# Side-chain changes in a minibinder against a Mobiluncus DUF3168 domain-containing protein

An exposed β-strand edge poses two chemical problems at once. Its backbone amides and carbonyls need precisely aligned hydrogen-bond partners, while the surrounding side chains, some nonpolar and some polar or charged, need a complementary surface. A 66-residue minibinder was modelled against such a site on a DUF3168 domain-containing protein from Mobiluncus. All structures and binding effects described here were computed, and none was measured experimentally.

Target sequence, possibly one domain of the protein: MIAQARRELKESLQEGFPEVKVYAFPPDRLEGPAVILDTAPAVDTGDTYQSFNIGFKITLIAARAGDLEIEVSSLDAMISALLATLENSEISGGSHFIAQAADGQQFLAYELTATTDYRKE

Starting binder sequence: GIAYRIDLGDASLEAMRLIMSMGRVRDEEQAREFVRSLREIARRNPRDRPAVENAIRQLRERRRRQ

Predicted starting complex, target first:
């Protein structure tokens, strides 16, 4: 069920971000703009005995622009689109950070957790 | 993917701009200057203090690995 939940979430994210690369798993190379689903979701008992709550951590990577104000504005727009896309999920967290790739390149980033109830069958 | 992260909280643009220049720090003199600049920002703007502390911690971790 986790693999199906990941696939469904990725498809929803791709619809919400039609011109941005959406990764079902963290990519080897970090590029912006991007929407990234983390590897290990949180799983807990669902609303009924026959369901699970599955929480995916979602990271937004802003496009580099050479101008921090532009990058912040772009990230704000991505956050708004993310929240609109996740209307059926319980949202928790929400924090800005600087992500650094192994090659030293830095990106402005944001992450939150989206939790949705999924049936076992 | 992401090799490491520096949490920003409610950091101001001034703090964010300086923290993003951490990659230019190459020696101990530059590290001391960078830390001093970060601390000056945190003194002027208390909301920047958490991000500044996170950046200083990350700089120290980087230097231990060198």
């Amino acid at each position: 069920m986790i693999a199906q939940a990941r696939r469904e979430l990725k498809e929803s994210l791709q619809e919400g971000f039609p011109e941005v690369k959406v990764y079902a798993f963290p990519p080897d190379r970090l590029e912006g703009p991007a929407v990234i689903l983390d590897t290990a979701p949180a799983v807990d008992t669902g609303d009924t005995y026959q369901s699970f709550n599955i929480g995916f951590k979602i990271t937004l990577i802003a496009a580099r622009a050479g101008d921090l104000e532009i990058e912040v504005s772009s990230l704000d727009a991505m956050i708004s689109a993310l929240l609109a896309t996740l209307e059926n999920s319980e949202i928790s967290g929400g924090s800005h950070f600087i992500a650094q790739a192994a090659d030293g390149q830095q990106f402005l980033a944001y992450e939150l957790t989206a939790t949705t109830d999924y049936r076992k069958e | 993917g992401i090799a490491y992260r520096i949490d920003l909280g409610d950091a101001s643009l001034e703090a964010m701009r300086l923290i993003m220049s951490m990659g230019r720090v190459r020696d101990e003199e530059q590290a001391r200057e960078f830390v001093r600049s970060l601390r000056e920002i945190a003194r002027r703007n208390p909301r920047d203090r958490p991000a500044v502390e996170n950046a200083i911690r990350q700089l120290r971790e980087r230097r231990r690995r060198q």

In the starting model, the binder's N-terminal segment ran alongside a target strand, pairing with the backbone of target His96, Ile98 and Gln100. The binder's first helix lay against target Leu68, Glu69, Ile98 and Leu108. A script chose the changes, all in the binder, and each mutant was made from and compared with the best design so far, termed the working design.

(1) Arg5Met/Ile6Leu/Leu8Tyr altered the binder's strand and the following loop. Arg5 had rested on target Phe97 and formed a salt bridge with Glu111, Ile6 had paired with the backbone of target Ile98, and Leu8 had contacted target His96, Phe97 and Ile98. The mutant was a far poorer predicted binder. It could not be placed reliably on the target. The lost charge pair or the bulkier ring at position 8 may have been responsible, but the effects could not be separated.

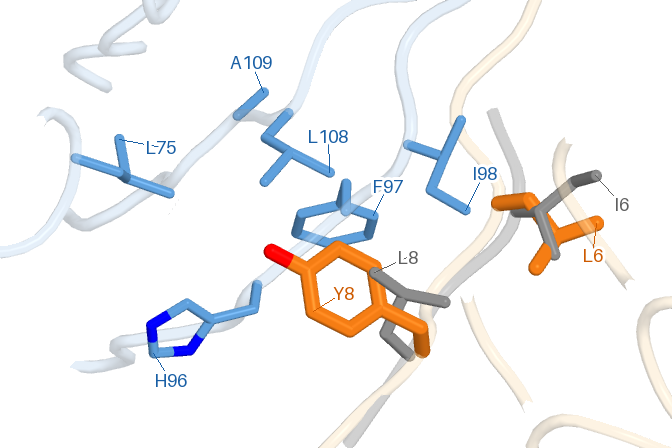
Leu8Tyr and Ile6Leu are shown with old side chains in gray, new ones in orange and target residues, including His96, Phe97 and Ile98, in blue. These views use one predicted model apiece and draw its polar contacts as dashes; only those that persist from model to model count as bonds in the text.

(2) Ile2Phe/Leu8Lys replaced two aliphatic loop residues, of which Ile2 had lain against target Leu30, Phe97 and Ala99, and Leu8 against target His96 through Ile98. The calculation strongly disfavored the pair and gave no dependable binding geometry. Phenylalanine may have crowded the first site, or lysine may have brought an uncompensated charge to the second.

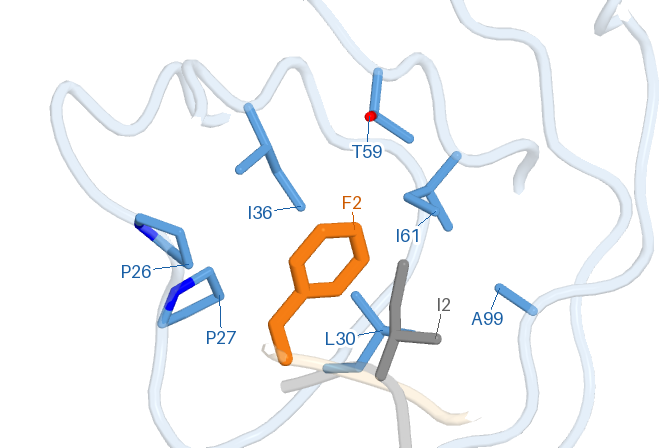
Ile2Phe is shown among target residues including Leu30, Ile61 and Ala99.

(3) Leu8Val shortened the side chain that had covered target His96, Phe97 and Ile98. Predicted binding was essentially unchanged, and the starting sequence remained the working design. Valine kept those contacts and the backbone hydrogen bond to His96, suggesting that a smaller branched hydrocarbon sufficed. Elsewhere, binder Gly9 gained a backbone bond to target His96 and binder Met20 reached target Gln106, while binder Met16 lost contact with target Leu108.

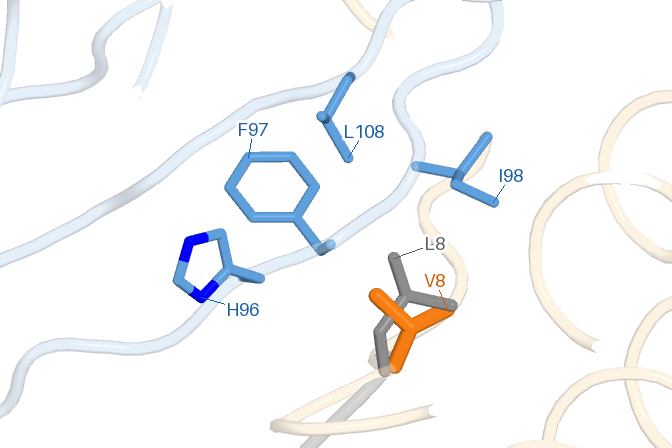
Leu8Val is shown beside target His96, Phe97, Ile98 and Leu108.

(4) Tyr4Gly removed an aromatic ring from the binder's strand, where tyrosine had both leaned on target Gln100 and paired with its backbone. This mutant was expected to be a much stronger binder and became the working design. The backbone pairing survived, binder Ile6 now touched Gln100, and binder Met20 gained packing and a backbone hydrogen bond to target Gln106. Glycine is usually a poor strand former, so the gain suggested that the ring had prevented neighboring residues from settling against the target.

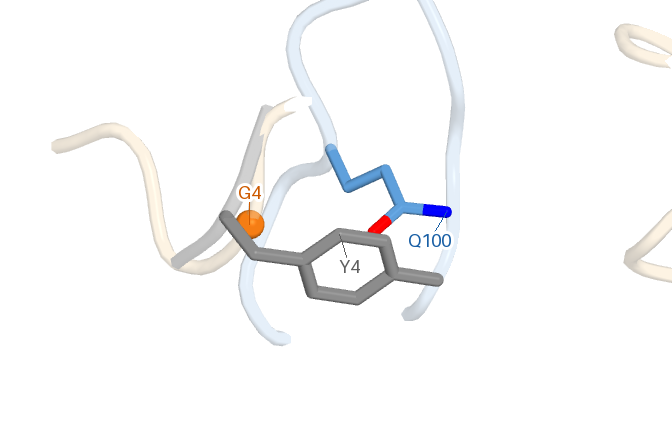
Tyr4Gly is shown next to target Gln100.

(5) Ala3Ile/Ile6Val/Arg62Leu combined two strand changes with one in the third helix. Ala3 had paired with target Gln100 and touched Ala102, Ile6 had paired with target Ile98 and touched Gln100, and Arg62 had made no lasting target contact. The combination was predicted to boost binding and was carried forward. Ile3 spread over target Gln100, Ala101 and Ala102, Val6 kept only its backbone pairing, and Leu62 grazed Gln100. Broader packing by a strand-favoring, β-branched residue at position 3 was a plausible contributor, although no change was tested alone.

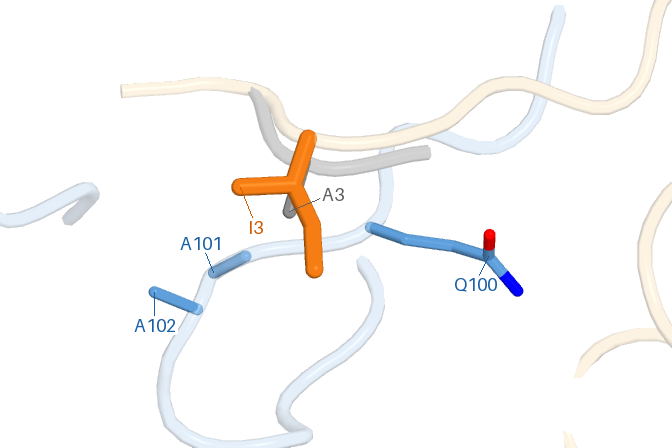
Ala3Ile is shown with target Gln100, Ala101 and Ala102.

(6) Gly1Ser added a small polar side chain to the binder's first residue, whose backbone had hydrogen-bonded to the target loop at Pro27 and Asp28. The result was a poorer predicted binder, and glycine was retained. Serine preserved those bonds, but other contacts shifted: binder Gln58 lost a hydrogen bond to target Gln100, for example, while binder Gly23 gained one to target Gln106. These mixed shifts did not clearly explain the decline.

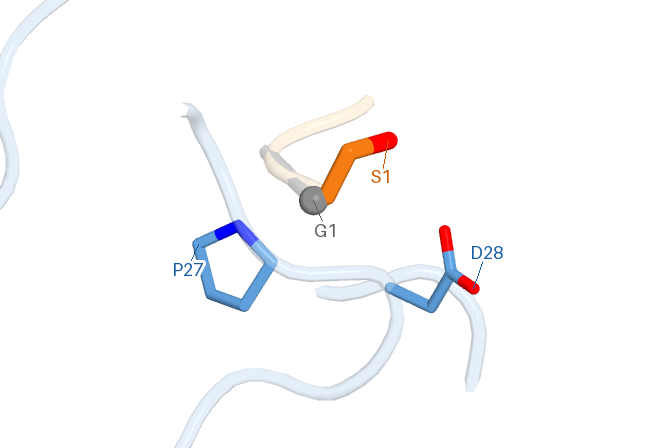
Gly1Ser is shown beside target Pro27 and Asp28.

(7) Met16Gln/Gly23Pro changed the first helix, where Met16 had packed against target Leu68 and Leu108, and Gly23 had only brushed target Gly104 and Gln106. The calculation favored this mutant, which became the working design. Gln16 made only glancing contacts with target Leu68, Val72, Ile98 and Leu108. Pro23 settled onto Gln106, and the backbone of binder Ile19 gained a hydrogen bond to that same residue. Proline's rigid ring may have shaped the helix to fit there, but its contribution was not isolated from that of Gln16.

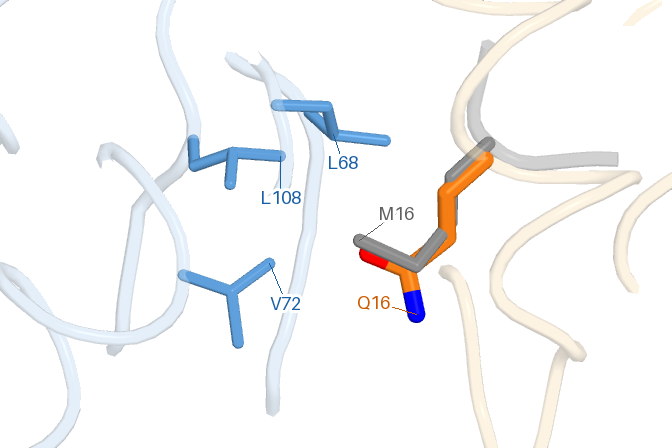
Met16Gln is shown near target Leu68, Val72 and Leu108.

(8) Arg5Glu/Leu13Phe/Pro23Val reversed a charge on the strand and altered two helix residues. Arg5 had engaged target Phe97 and Glu111, Leu13 had rested on target Leu68 and Glu69, and Pro23 had touched target Gln106. Together the changes were predicted to diminish binding greatly. No trustworthy complex emerged. Repulsion between binder Glu5 and target Glu111 was a likely factor, though either helix change could also have contributed.

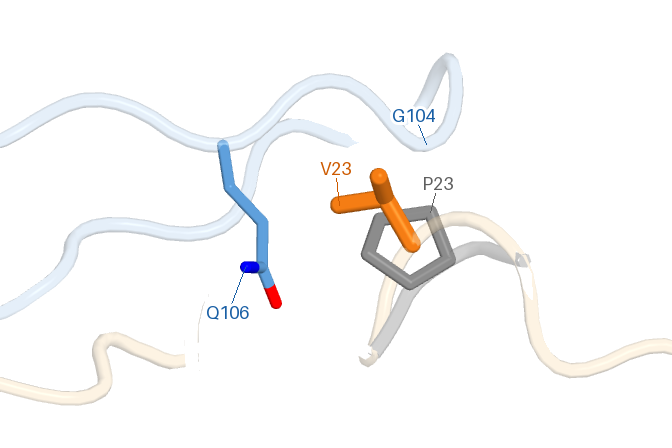
Pro23Val is shown near target Gly104 and Gln106, with the mutant superimposed on the earlier design's pose.

(9) Ile2Ser put a small hydroxyl-bearing residue where isoleucine had contacted target Leu30, Phe97 and Ala99. A much weaker binder was expected from this single change. Ser2 hydrogen-bonded to the backbone of target Gln100, but the nonpolar packing disappeared, and binder Ile19 and Met20 lost their backbone bonds to target Gln106. The new polar bond apparently could not make up for leaving a hydrophobic patch uncovered.

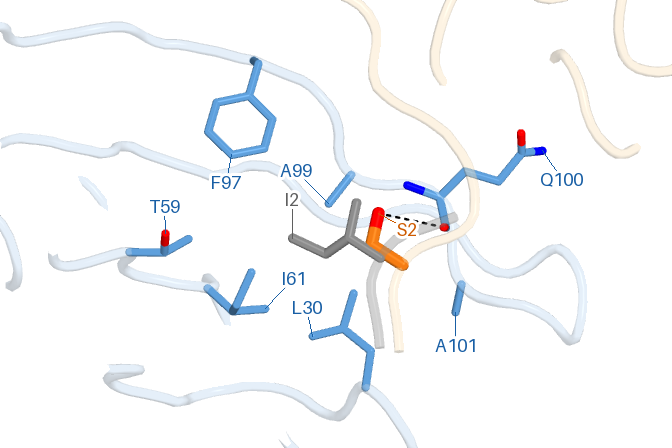
Ile2Ser is shown among target residues including Leu30, Phe97, Ala99 and Gln100.

(10) Gly4Tyr restored the original ring at a position where glycine had made only a backbone pairing with target Gln100. The reversion was heavily disfavored by the calculation, so Gly4 stayed. Tyrosine again lay on Gln100, but binder Ile2 lost contact with target Leu30, binder Ile19 its bond to target Gln106, and binder Met20 its contact with target Arg64. As in mutant 4, the ring seemed to gain local contact at the expense of the wider fit.

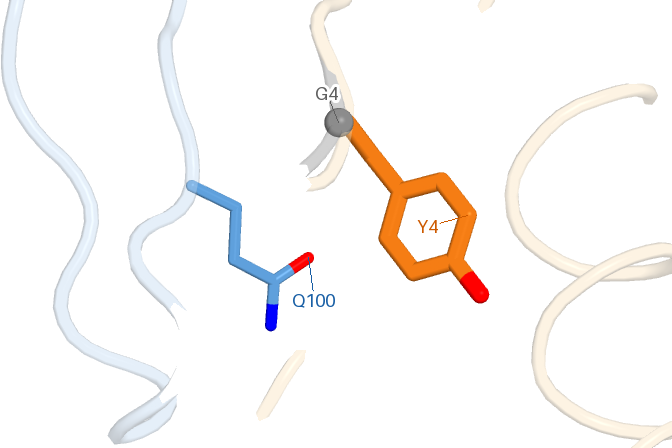
Gly4Tyr is shown next to target Gln100.

(11) Ile3Val/Leu62Ala trimmed two side chains. Ile3 had paired with target Gln100 and covered Ala101 and Ala102, whereas Leu62 had scarcely reached Gln100. The mutant was a comparable predicted binder, and the working design was left as it was. Val3 reproduced the isoleucine's contacts, and Ala62 had no persistent contact with the target. Either β-branched residue therefore appeared adequate at position 3, and Leu62 probably added little.

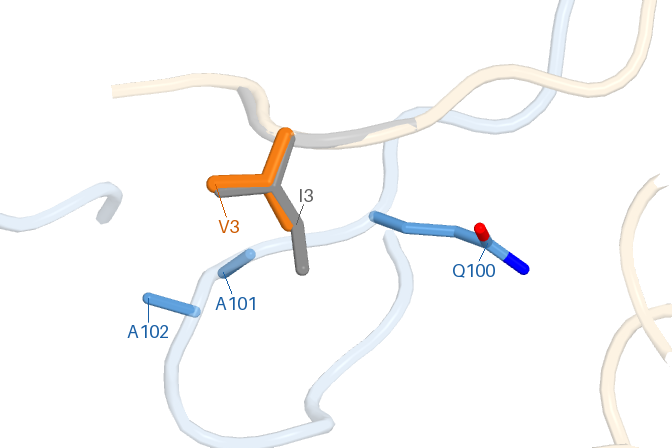
Ile3Val is shown with target Gln100, Ala101 and Ala102.

(12) Ile2Lys/Arg5Ala changed two residues that had both touched target Phe97, with Ile2 also contacting target Leu30 and Ala99, and Arg5 bridging to target Glu111. This mutant was expected to be a far weaker binder, and its position on the target was uncertain. Placing a charge at the nonpolar patch and deleting the salt bridge were both plausible causes.

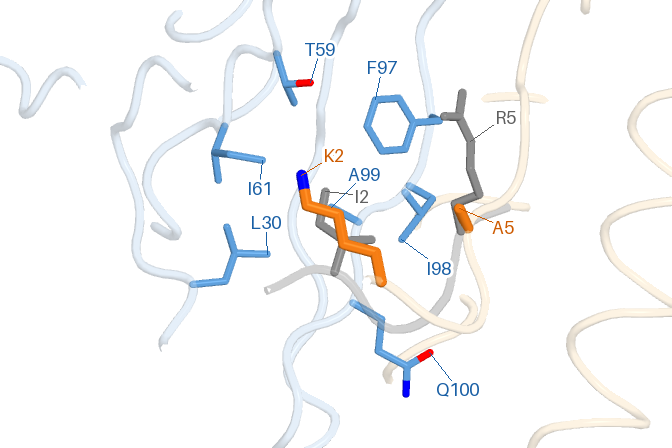
Ile2Lys and Arg5Ala are shown with target residues including Leu30, Phe97 and Ala99.

(13) Leu8Gly removed the side chain that had lain across target His96, Phe97 and Ile98, at a residue whose backbone had paired with His96. The change was predicted to diminish binding sharply. No well-defined complex was obtained. Since valine had been tolerated, this loop position probably needed some nonpolar bulk, and glycine's flexibility may also have loosened the backbone pairing.

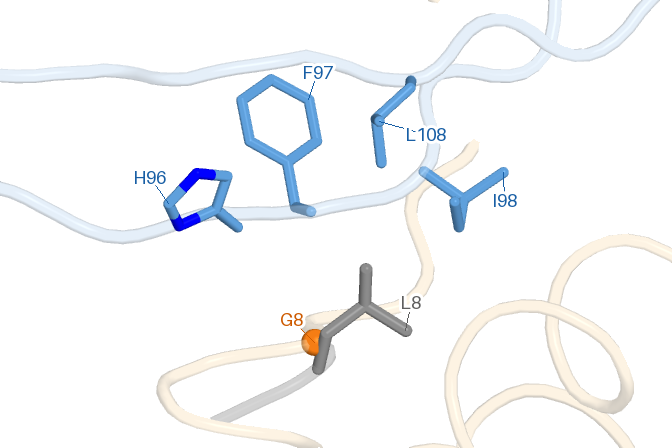
Leu8Gly is shown beside target His96, Phe97, Ile98 and Leu108.

(14) Met20Gln introduced a polar side chain of similar length into the first helix. Methionine had contacted target Arg64, Ile98, Gln106, Phe107 and Leu108, and its backbone had hydrogen-bonded to Gln106. Glutamine gave a much poorer predicted binder. It retained only the contact with Leu108, and binder Leu8 and Ile19 both lost their packing on target Ile98. Binder Val6 and Met22 gained contacts with target Ile98 and Gln106, respectively, but these apparently could not replace a flexible, nonpolar side chain fitted against a largely hydrophobic surface.

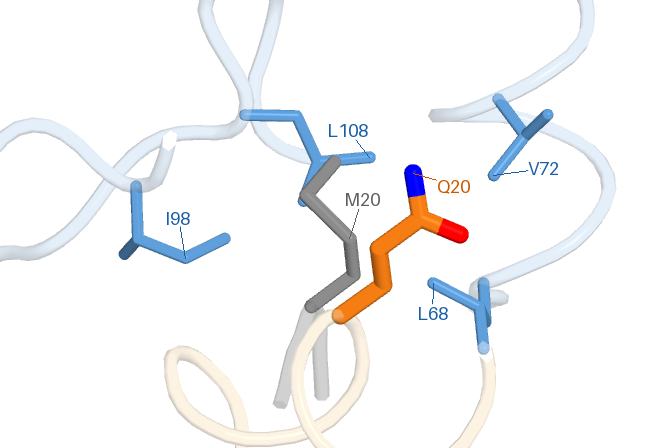
Met20Gln is shown near target Leu68, Val72, Ile98 and Leu108, with the earlier binder superimposed on the new pose.

(15) Leu8Met/Pro23Gln replaced the leucine that had covered target His96 through Ile98 and the proline that had rested on target Gln106. The calculation disfavored the mutant by a wide margin. Met8 kept His96 and Ile98 but lost Phe97, while Gln23 still touched Gln106 and added a hydrogen bond to target Arg64. Binder Ile19 lost its interactions with target Ile98 and Gln106, and binder Met20 left Arg64. Loss of branching at position 8 or of rigidity at position 23 could have been responsible.

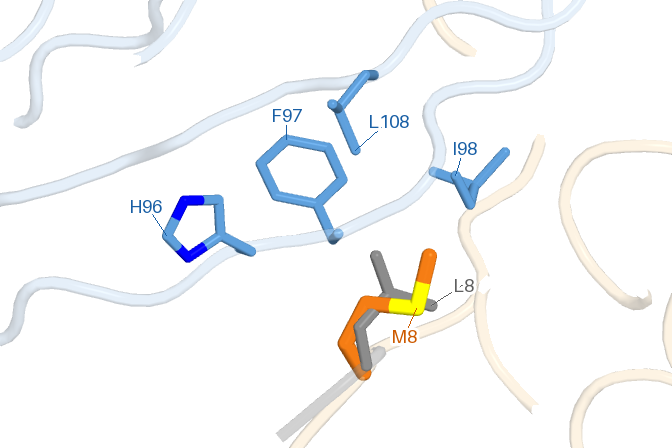
Leu8Met is shown beside target His96, Phe97, Ile98 and Leu108.

(16) Arg5Val/Val6His/Gln58Thr altered the strand and the third helix. Arg5 had engaged target Phe97 and Glu111, Val6 had paired with target Ile98, and Gln58 had touched and hydrogen-bonded to target Gln100. The three changes yielded a far poorer predicted binder, for which no reliable placement was found. Valine could not form the salt bridge, histidine may have crowded the strand, and threonine may have fallen short of Gln100, but their shares remained unresolved.

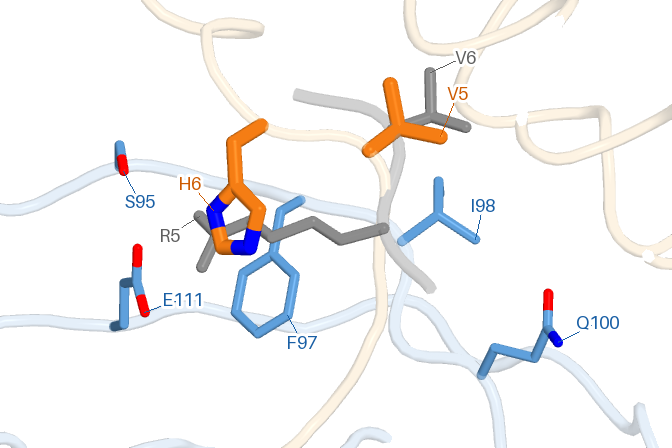
Arg5Val and Val6His are shown with target residues including Phe97, Ile98, Gln100 and Glu111.

The best design overall was mutant 7, which carried Ala3Ile/Tyr4Gly/Ile6Val/Met16Gln/Gly23Pro/Arg62Leu relative to the start. It was a far better predicted binder than the starting design, and its interface was modelled with confidence.

Final binder sequence: GIIGRVDLGDASLEAQRLIMSMPRVRDEEQAREFVRSLREIARRNPRDRPAVENAIRQLRELRRRQ

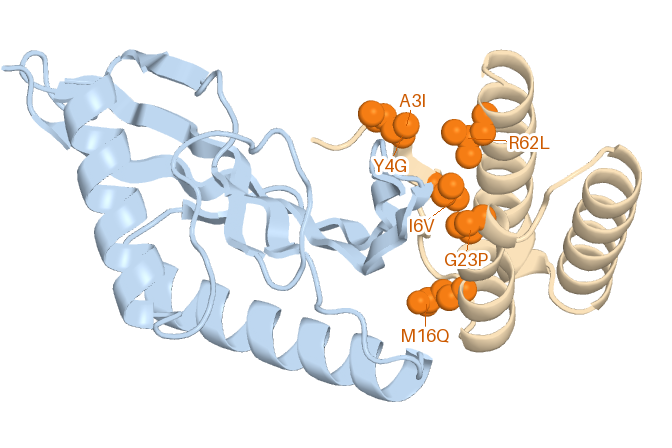
The whole final complex is shown with the target in pale blue, the binder in pale orange and side chains that differ from the start as orange spheres.

For this target, the predictions favored a binder that paired its backbone with target His96, Ile98 and Gln100 and flanked that pairing with nonpolar anchors. Single changes best supported binder Ile2 against target Leu30, Phe97 and Ala99, leucine or valine at binder position 8 against target His96 through Ile98, and binder Met20 against the surface around target Ile98 and Leu108. Glycine was preferred to serine at binder position 1 and strongly preferred to tyrosine at position 4.

Evidence from combined changes, and thus less certain, favored isoleucine or valine at binder position 3, binder Arg5 opposite target Glu111, and binder Pro23 against target Gln106. The predictions argued against polar replacements at positions 2 and 20, removal of the side chain at position 8, and an aromatic ring like tyrosine's at position 4. Every mutant lacking Arg5 was also strongly disfavored, although each carried other changes. New hydrogen bonds did not rescue predicted binding when a hydrophobic anchor was lost.